Engineer: The target is a DUF2867 domain-containing protein from Thalassospira: MRHRASMRPVAIPHPAMPEGDWGDCFSITTSASGLTPEIAARQIMGSRPDWVVRLMLMRDFLMRPFGLKSGMHEPENPDVIGIFPVITRDETSIILGLNDRHLDFRLVIELEPAGNDQTQIHTTTIVKRHNIFGRLYLATITPFHNRIVPAMLNSAYAA

The starting binder is: DYSKEFTEVFEELLKKLGKKNKKLYKKYKKLFKKYVKKAEKFEKLLDDLDDDIDDDDADEIYEEAEEIFEFPYEIFLEFSK

In silico complex, binder last:
């Protein structure tokens, strides 16, 4: 039986960004071995279906005037997974994120043992919305986010 | 819910526009009704997606997404003037 991504509750404030005022979490259970938070992050970010990649590029292009960092970072910061800088690494989690004029976000990838040689992978998104444009942006992209994150988890681990 | 959250943010912006420029208020109030219908269609399109989508399905998603992003982008530009 394939495990598929599902939504999980998230507590606010969250330690990854205590100032955050919005959050969600999607989780998947896997039998994959040899996982670390960094490996999971790279597999999730590398497992984007083509339609997801193209949709993300379109979003980034059209939303550039909001002043959001669309993921093209200067080469001087090599510590990047997918398009996002790494903020923190721990034994059980890795935190990616960006700060911007209109909103800050953190993507937290955590591993939790699930018994029977299985692991739960939690992807938690925490956002601080600085102003009404940050609220507008998040409200606009939320339906995409709600499809993209589970699709990436399923693409990486549901097979 | 996407529709509820966006509606609340939009009504707040629309109230601010009404204080500054009644012509813009009337314009965006009219456009908002069209936008809500497009956003509802898009949410349903996303909800009905299978694991395997073909090129025609992908093209439809791109077309609807462009329309969904156009409205907030226009609002942002007007408020930034």

Analyst: No binder here has been made or tested; all structures and binding effects are predictions.

Engineer: Take binder edits Glu12 to Asp, Leu13 to Phe and Phe76 to Leu. Glu12 pairs with target Arg135, Leu13 touches target Ile132 and Leu136, and Phe76 meets target Pro65, Phe66, His102 and Phe133. Are they likely to hurt binding?

Analyst: Yes, badly. No reliable complex is predicted, so no single edit can be blamed. The starting binder remains the current lead.

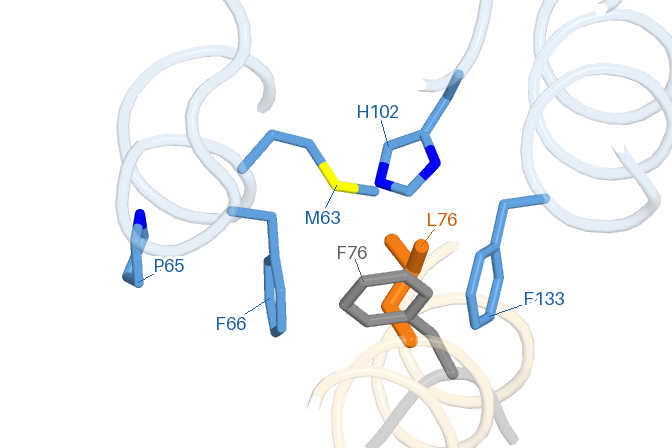
Phe76 to Leu near target Pro65, Phe66 and Phe133, with the old side chain gray, the new orange and target residues blue. In every panel, a dashed line is a polar contact in that particular model; some don't hold up in repeat predictions, and the text doesn't count them.

Engineer: Label Tyr2 to Ser, Ile61 to Phe and Pro72 to Leu as gain, loss or neutral. Tyr2 touches target Ala139, Thr140 and Pro143, Ile61 grazes target Leu55, and Pro72 contacts target Leu136 and Thr140.

Analyst: Predicted neutral, so not kept. Phe61 reaches target Trp51 and Leu72 adds target Met63 and Tyr137, but the binder loses target Pro65, perhaps offsetting that.

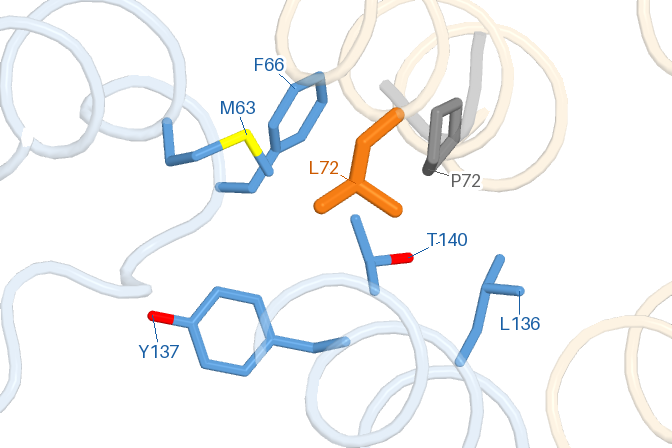
Pro72 to Leu near target Met63, Leu136, Tyr137 and Thr140.

Engineer: Does Tyr2 to Ser weaken binding when paired with Asp1 to Ser? Asp1 has no lasting target contact.

Analyst: No, predicted binding tightens, and this becomes the current lead. Ser2 sits against target Thr142 and Pro143, while Ser1 stays free. A smaller residue may seat the helix better, though neither edit is isolated.

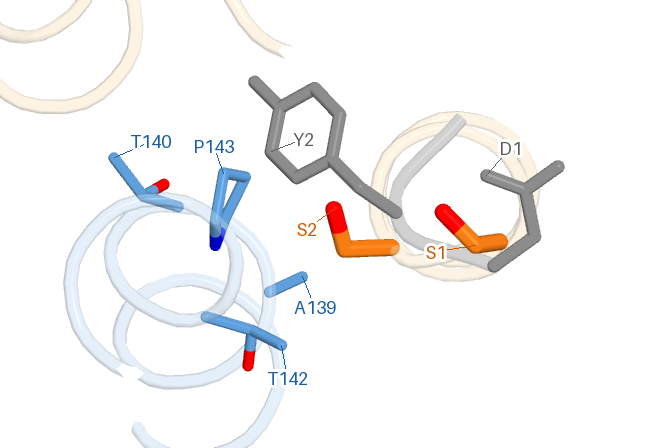
Asp1 to Ser and Tyr2 to Ser near target Thr142 and Pro143.

Engineer: Are Ser2 to Asn, Glu5 to His and Asp51 to Asn an upgrade or a downgrade? Glu5 forms salt bridges with target Arg129 and Arg135, and Asp51 with target Arg4 and Arg147.

Analyst: A large predicted downgrade, with no dependable pose. Removing acids that face arginines is a plausible cause.

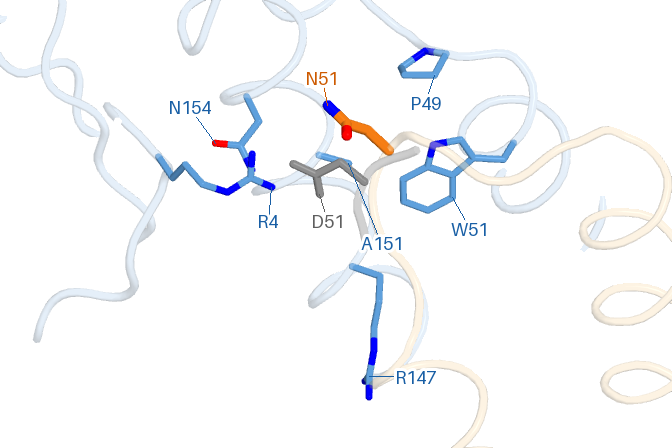
Asp51 to Asn near target Arg4, Arg147 and Asn154.

Engineer: Is Glu5 to Asn, with Tyr73 to Leu, likely to hurt? Tyr73 rests on target Pro65.

Analyst: No, predicted binding holds level, and the current lead stays. Leu73 still covers Pro65. Asn5 gives up the salt bridges, suggesting they are dispensable.

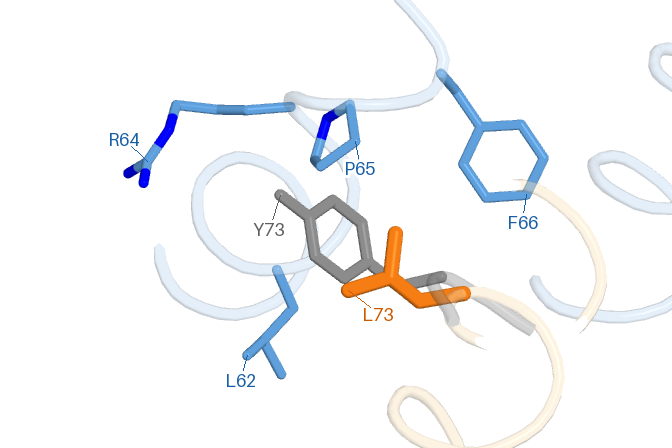
Tyr73 to Leu near target Pro65 and Phe66.

Engineer: How would you label Ile53 to Phe? This loop residue leans on target Trp51.

Analyst: A predicted loss. Phe53 adds target Arg54, but binder Leu46, Leu49 and Asp50 lose backbone hydrogen bonds to target Arg147. The ring probably displaces the loop.

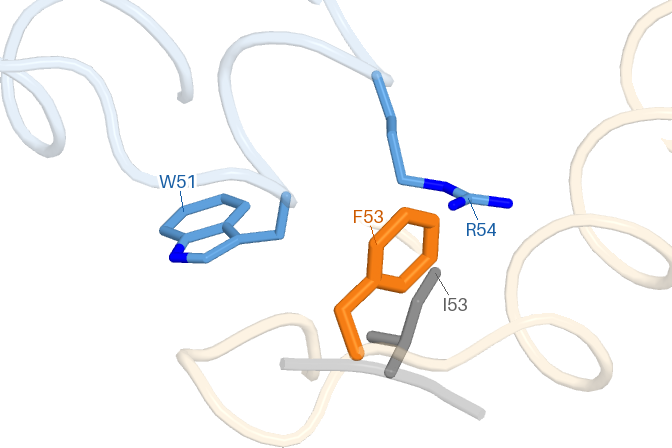
Ile53 to Phe near target Trp51 and Arg54, with the old binder laid onto the new pose.

Engineer: Do Asp50 to Glu and Ile61 to Val weaken the interaction? Asp50 makes that backbone bond, and Ile61 now packs against target Leu55.

Analyst: Yes, in the prediction. Glu50 loses the bond and only brushes target Arg4, while the shorter Val61 hardly reaches Leu55. Either could be responsible.

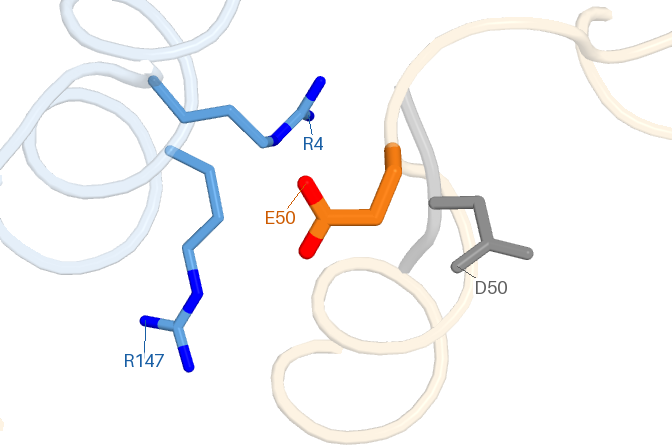
Asp50 to Glu near target Arg4 and Arg147.

Engineer: Upgrade or downgrade for Glu43 to Asp? Glu43, in the second helix, lies against target Pro143.

Analyst: A steep predicted downgrade, without a credible complex. The charge is unchanged, so glutamate's longer reach or greater helix preference may matter.

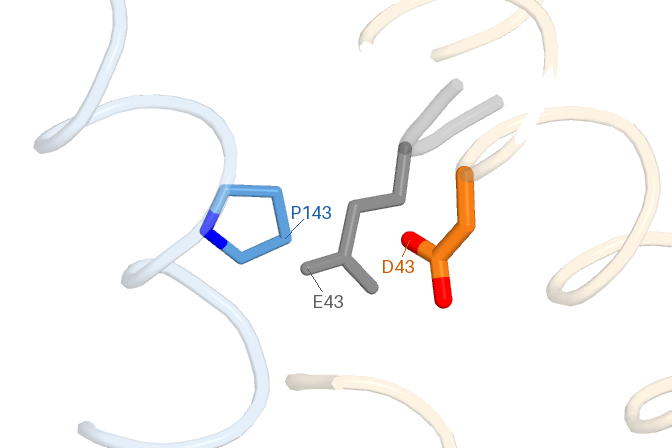
Glu43 to Asp near target Pro143.

Engineer: Is Phe76 to Ser likely to hurt? That is the third-helix ring by target Pro65, Phe66, His102 and Phe133.

Analyst: Yes, predicted binding falls. Ser76 retains only Phe66, probably leaving this largely hydrophobic patch underfilled.

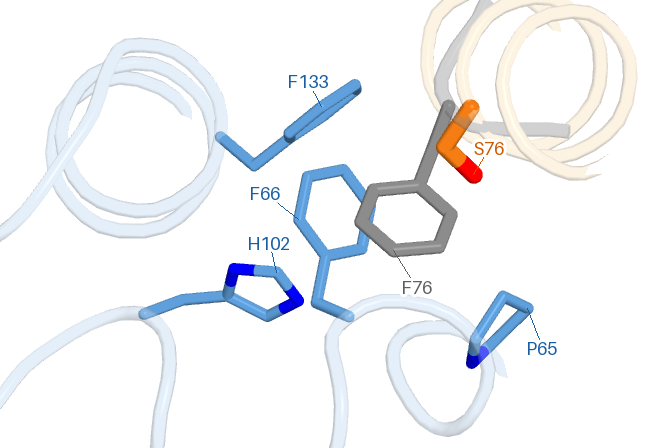
Phe76 to Ser near target Pro65, Phe66, His102 and Phe133.

Engineer: Gain, loss or neutral for Leu13 to Thr? In the current lead, Leu13 touches target Ile132.

Analyst: A large predicted loss, with no trustworthy pose. Threonine is shorter, more polar and less suited to helices, which could undermine that packing.

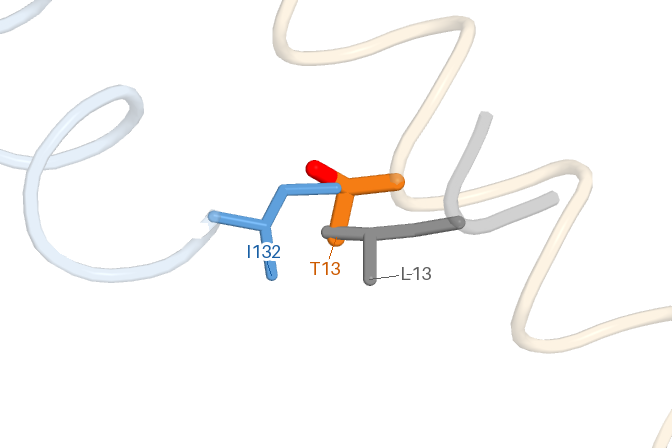
Leu13 to Thr near target Ile132, with the variant laid onto the earlier design's pose.

Engineer: Does Asp50 to Ser, at that backbone link to target Arg147, weaken binding?

Analyst: Yes, modelled binding weakens. Ser50 disengages, and neighbouring binder Asp51 loses its bonds to target Trp51, Arg147 and Asn154. As glutamate also loses the link, aspartate may specifically shape this loop.

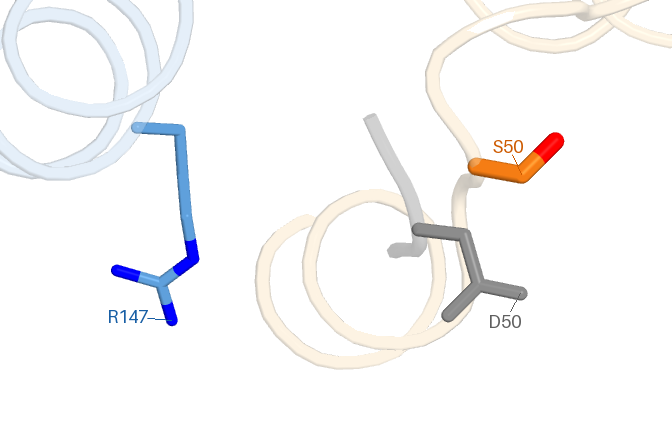
Asp50 to Ser near target Arg147.

Engineer: Is Pro72 to Tyr an upgrade or a downgrade? The proline sits on target Leu136 and Thr140.

Analyst: A large predicted downgrade. Tyr72 trades Leu136 for target Phe66, and binder Phe76 slips off target Pro65. Leucine is tolerated here alongside other edits, so the aromatic ring may be too bulky.

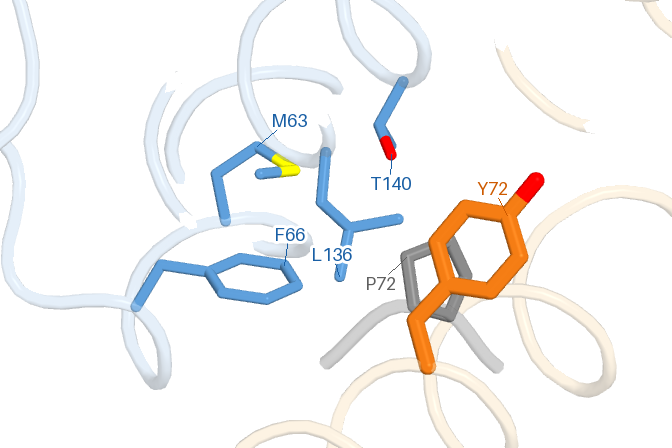
Pro72 to Tyr near target Phe66, Leu136 and Thr140.

Engineer: Is Phe76 to Tyr likely to hurt, in that patch around target Phe66 and Phe133?

Analyst: No, it should help greatly, and it becomes the current lead. Tyr76 keeps the packing and adds a hydrogen bond to target Arg101, while binder Ser2 bonds to target Ala139's backbone. The hydroxyl probably supplies a polar contact without sacrificing the ring.

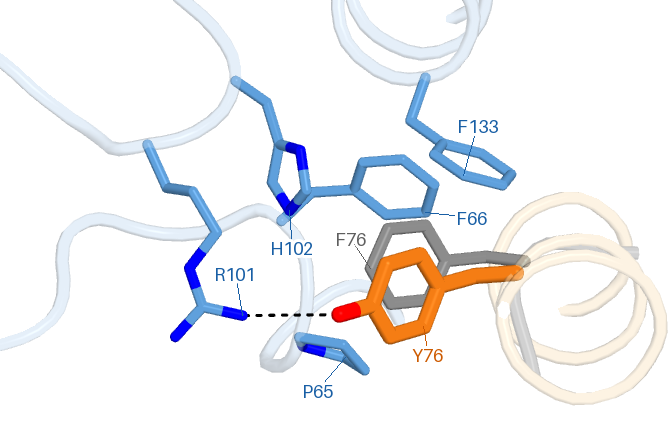
Phe76 to Tyr near target Pro65, Phe66, Arg101 and Phe133.

Engineer: Label Ile53 to Phe on this current lead, where Ile53 still touches target Trp51.

Analyst: A large predicted loss. Phe53 keeps Trp51, but the distant first helix loses bonds to target Ala139 and Arg135. Again, the ring may shift how the binder sits.

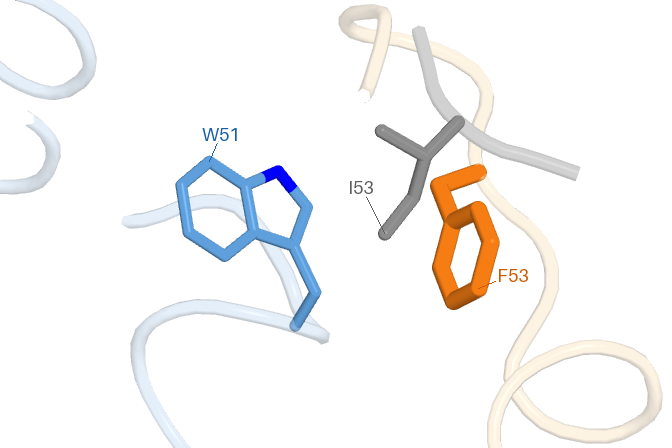
Ile53 to Phe near target Trp51.

Engineer: Do Phe6 to Met and Tyr62 to Val weaken binding? Phe6 covers target Leu136, Ala139 and Thr140; Tyr62 covers target Trp51, Arg54, Leu55 and Met58.

Analyst: No, predicted binding is essentially unaffected, and neither is kept. Met6 loses Leu136 and Val62 loses Trp51, but their remaining packing apparently suffices.

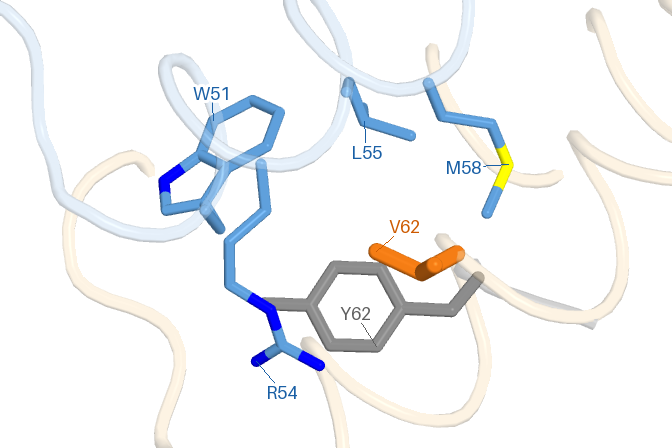
Tyr62 to Val near target Trp51, Arg54, Leu55 and Met58.

Engineer: Upgrade or downgrade for Ser2 to Phe, Phe6 to His and Tyr73 to Val? Ser2 bonds to target Ala139, Phe6 covers the same patch, and Tyr73 meets target Pro65.

Analyst: Neither; a predicted sideways move, not carried forward. Phe2 packs against Ala139 instead, His6 hydrogen-bonds to target Thr140, and Val73 adds target Met63 and Phe66. These exchanges may balance out.

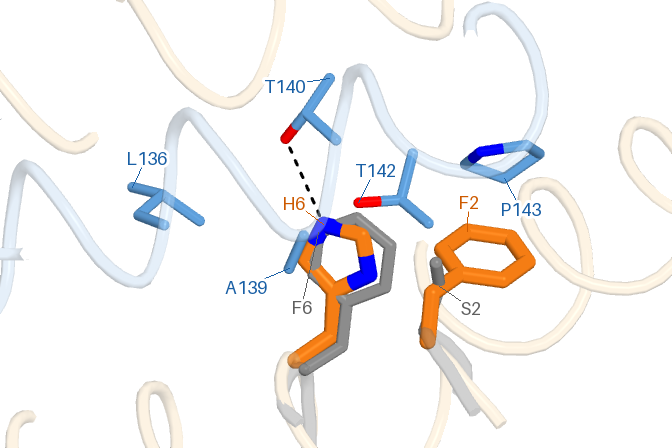
Ser2 to Phe and Phe6 to His near target Ala139, Thr140 and Pro143.

Engineer: Are Val9 to Ile, Phe42 to Leu and Ile61 to Leu likely to hurt? Val9 touches target Ile132, Arg135 and Leu136, Phe42 now has no stable contact, and Ile61 meets target Leu55.

Analyst: No, they should help, and all are kept. Ile9 holds the same partners, Leu42 reaches target Phe144, and Leu61 adds target Trp51. Better hydrophobic fit is the likely reason, with the credit unresolved.

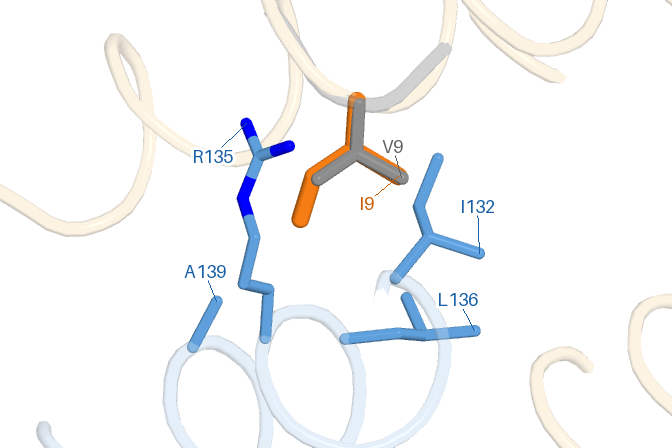
Val9 to Ile near target Ile132, Arg135 and Leu136.

Engineer: Which design is best overall, and what does this target want?

Analyst: That last variant, predicted to bind far better than the start, carries Ser1, Ser2, Ile9, Leu42, Leu61 and Tyr76: SSSKEFTEIFEELLKKLGKKNKKLYKKYKKLFKKYVKKAEKLEKLLDDLDDDIDDDDADELYEEAEEIFEFPYEIYLEFSK

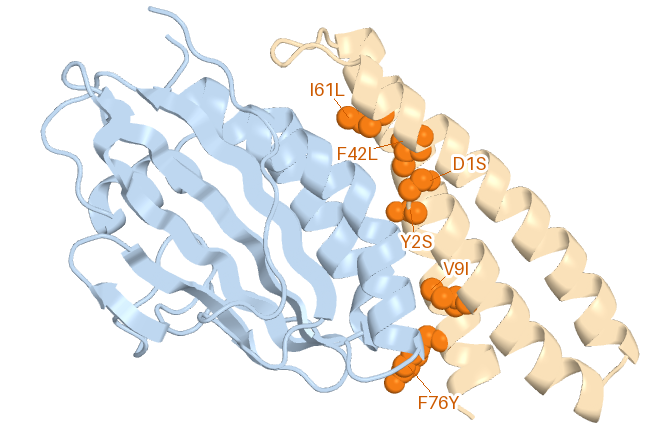
The final complex, with the target pale blue, the binder pale orange and side chains differing from the start as orange spheres.

The predictions favor fitted hydrophobic packing: binder Ile9 and Leu13 on target Ile132, Leu42 and Phe69 on target Phe144, and Leu61 on target Trp51 and Leu55. Binder position 76 prefers an aromatic ring, especially tyrosine, although its Arg101 bond is absent from the final model.

They also favor binder Glu43 against target Pro143, and a loop with Asp50 and Asp51 holding target Arg147. Binder positions 2, 5, 6, 62 and 73 appear more forgiving, at least in combination. Avoid aromatic bulk at 53 and 72, shorter side chains at 13, 43 and 76, and replacing Asp50.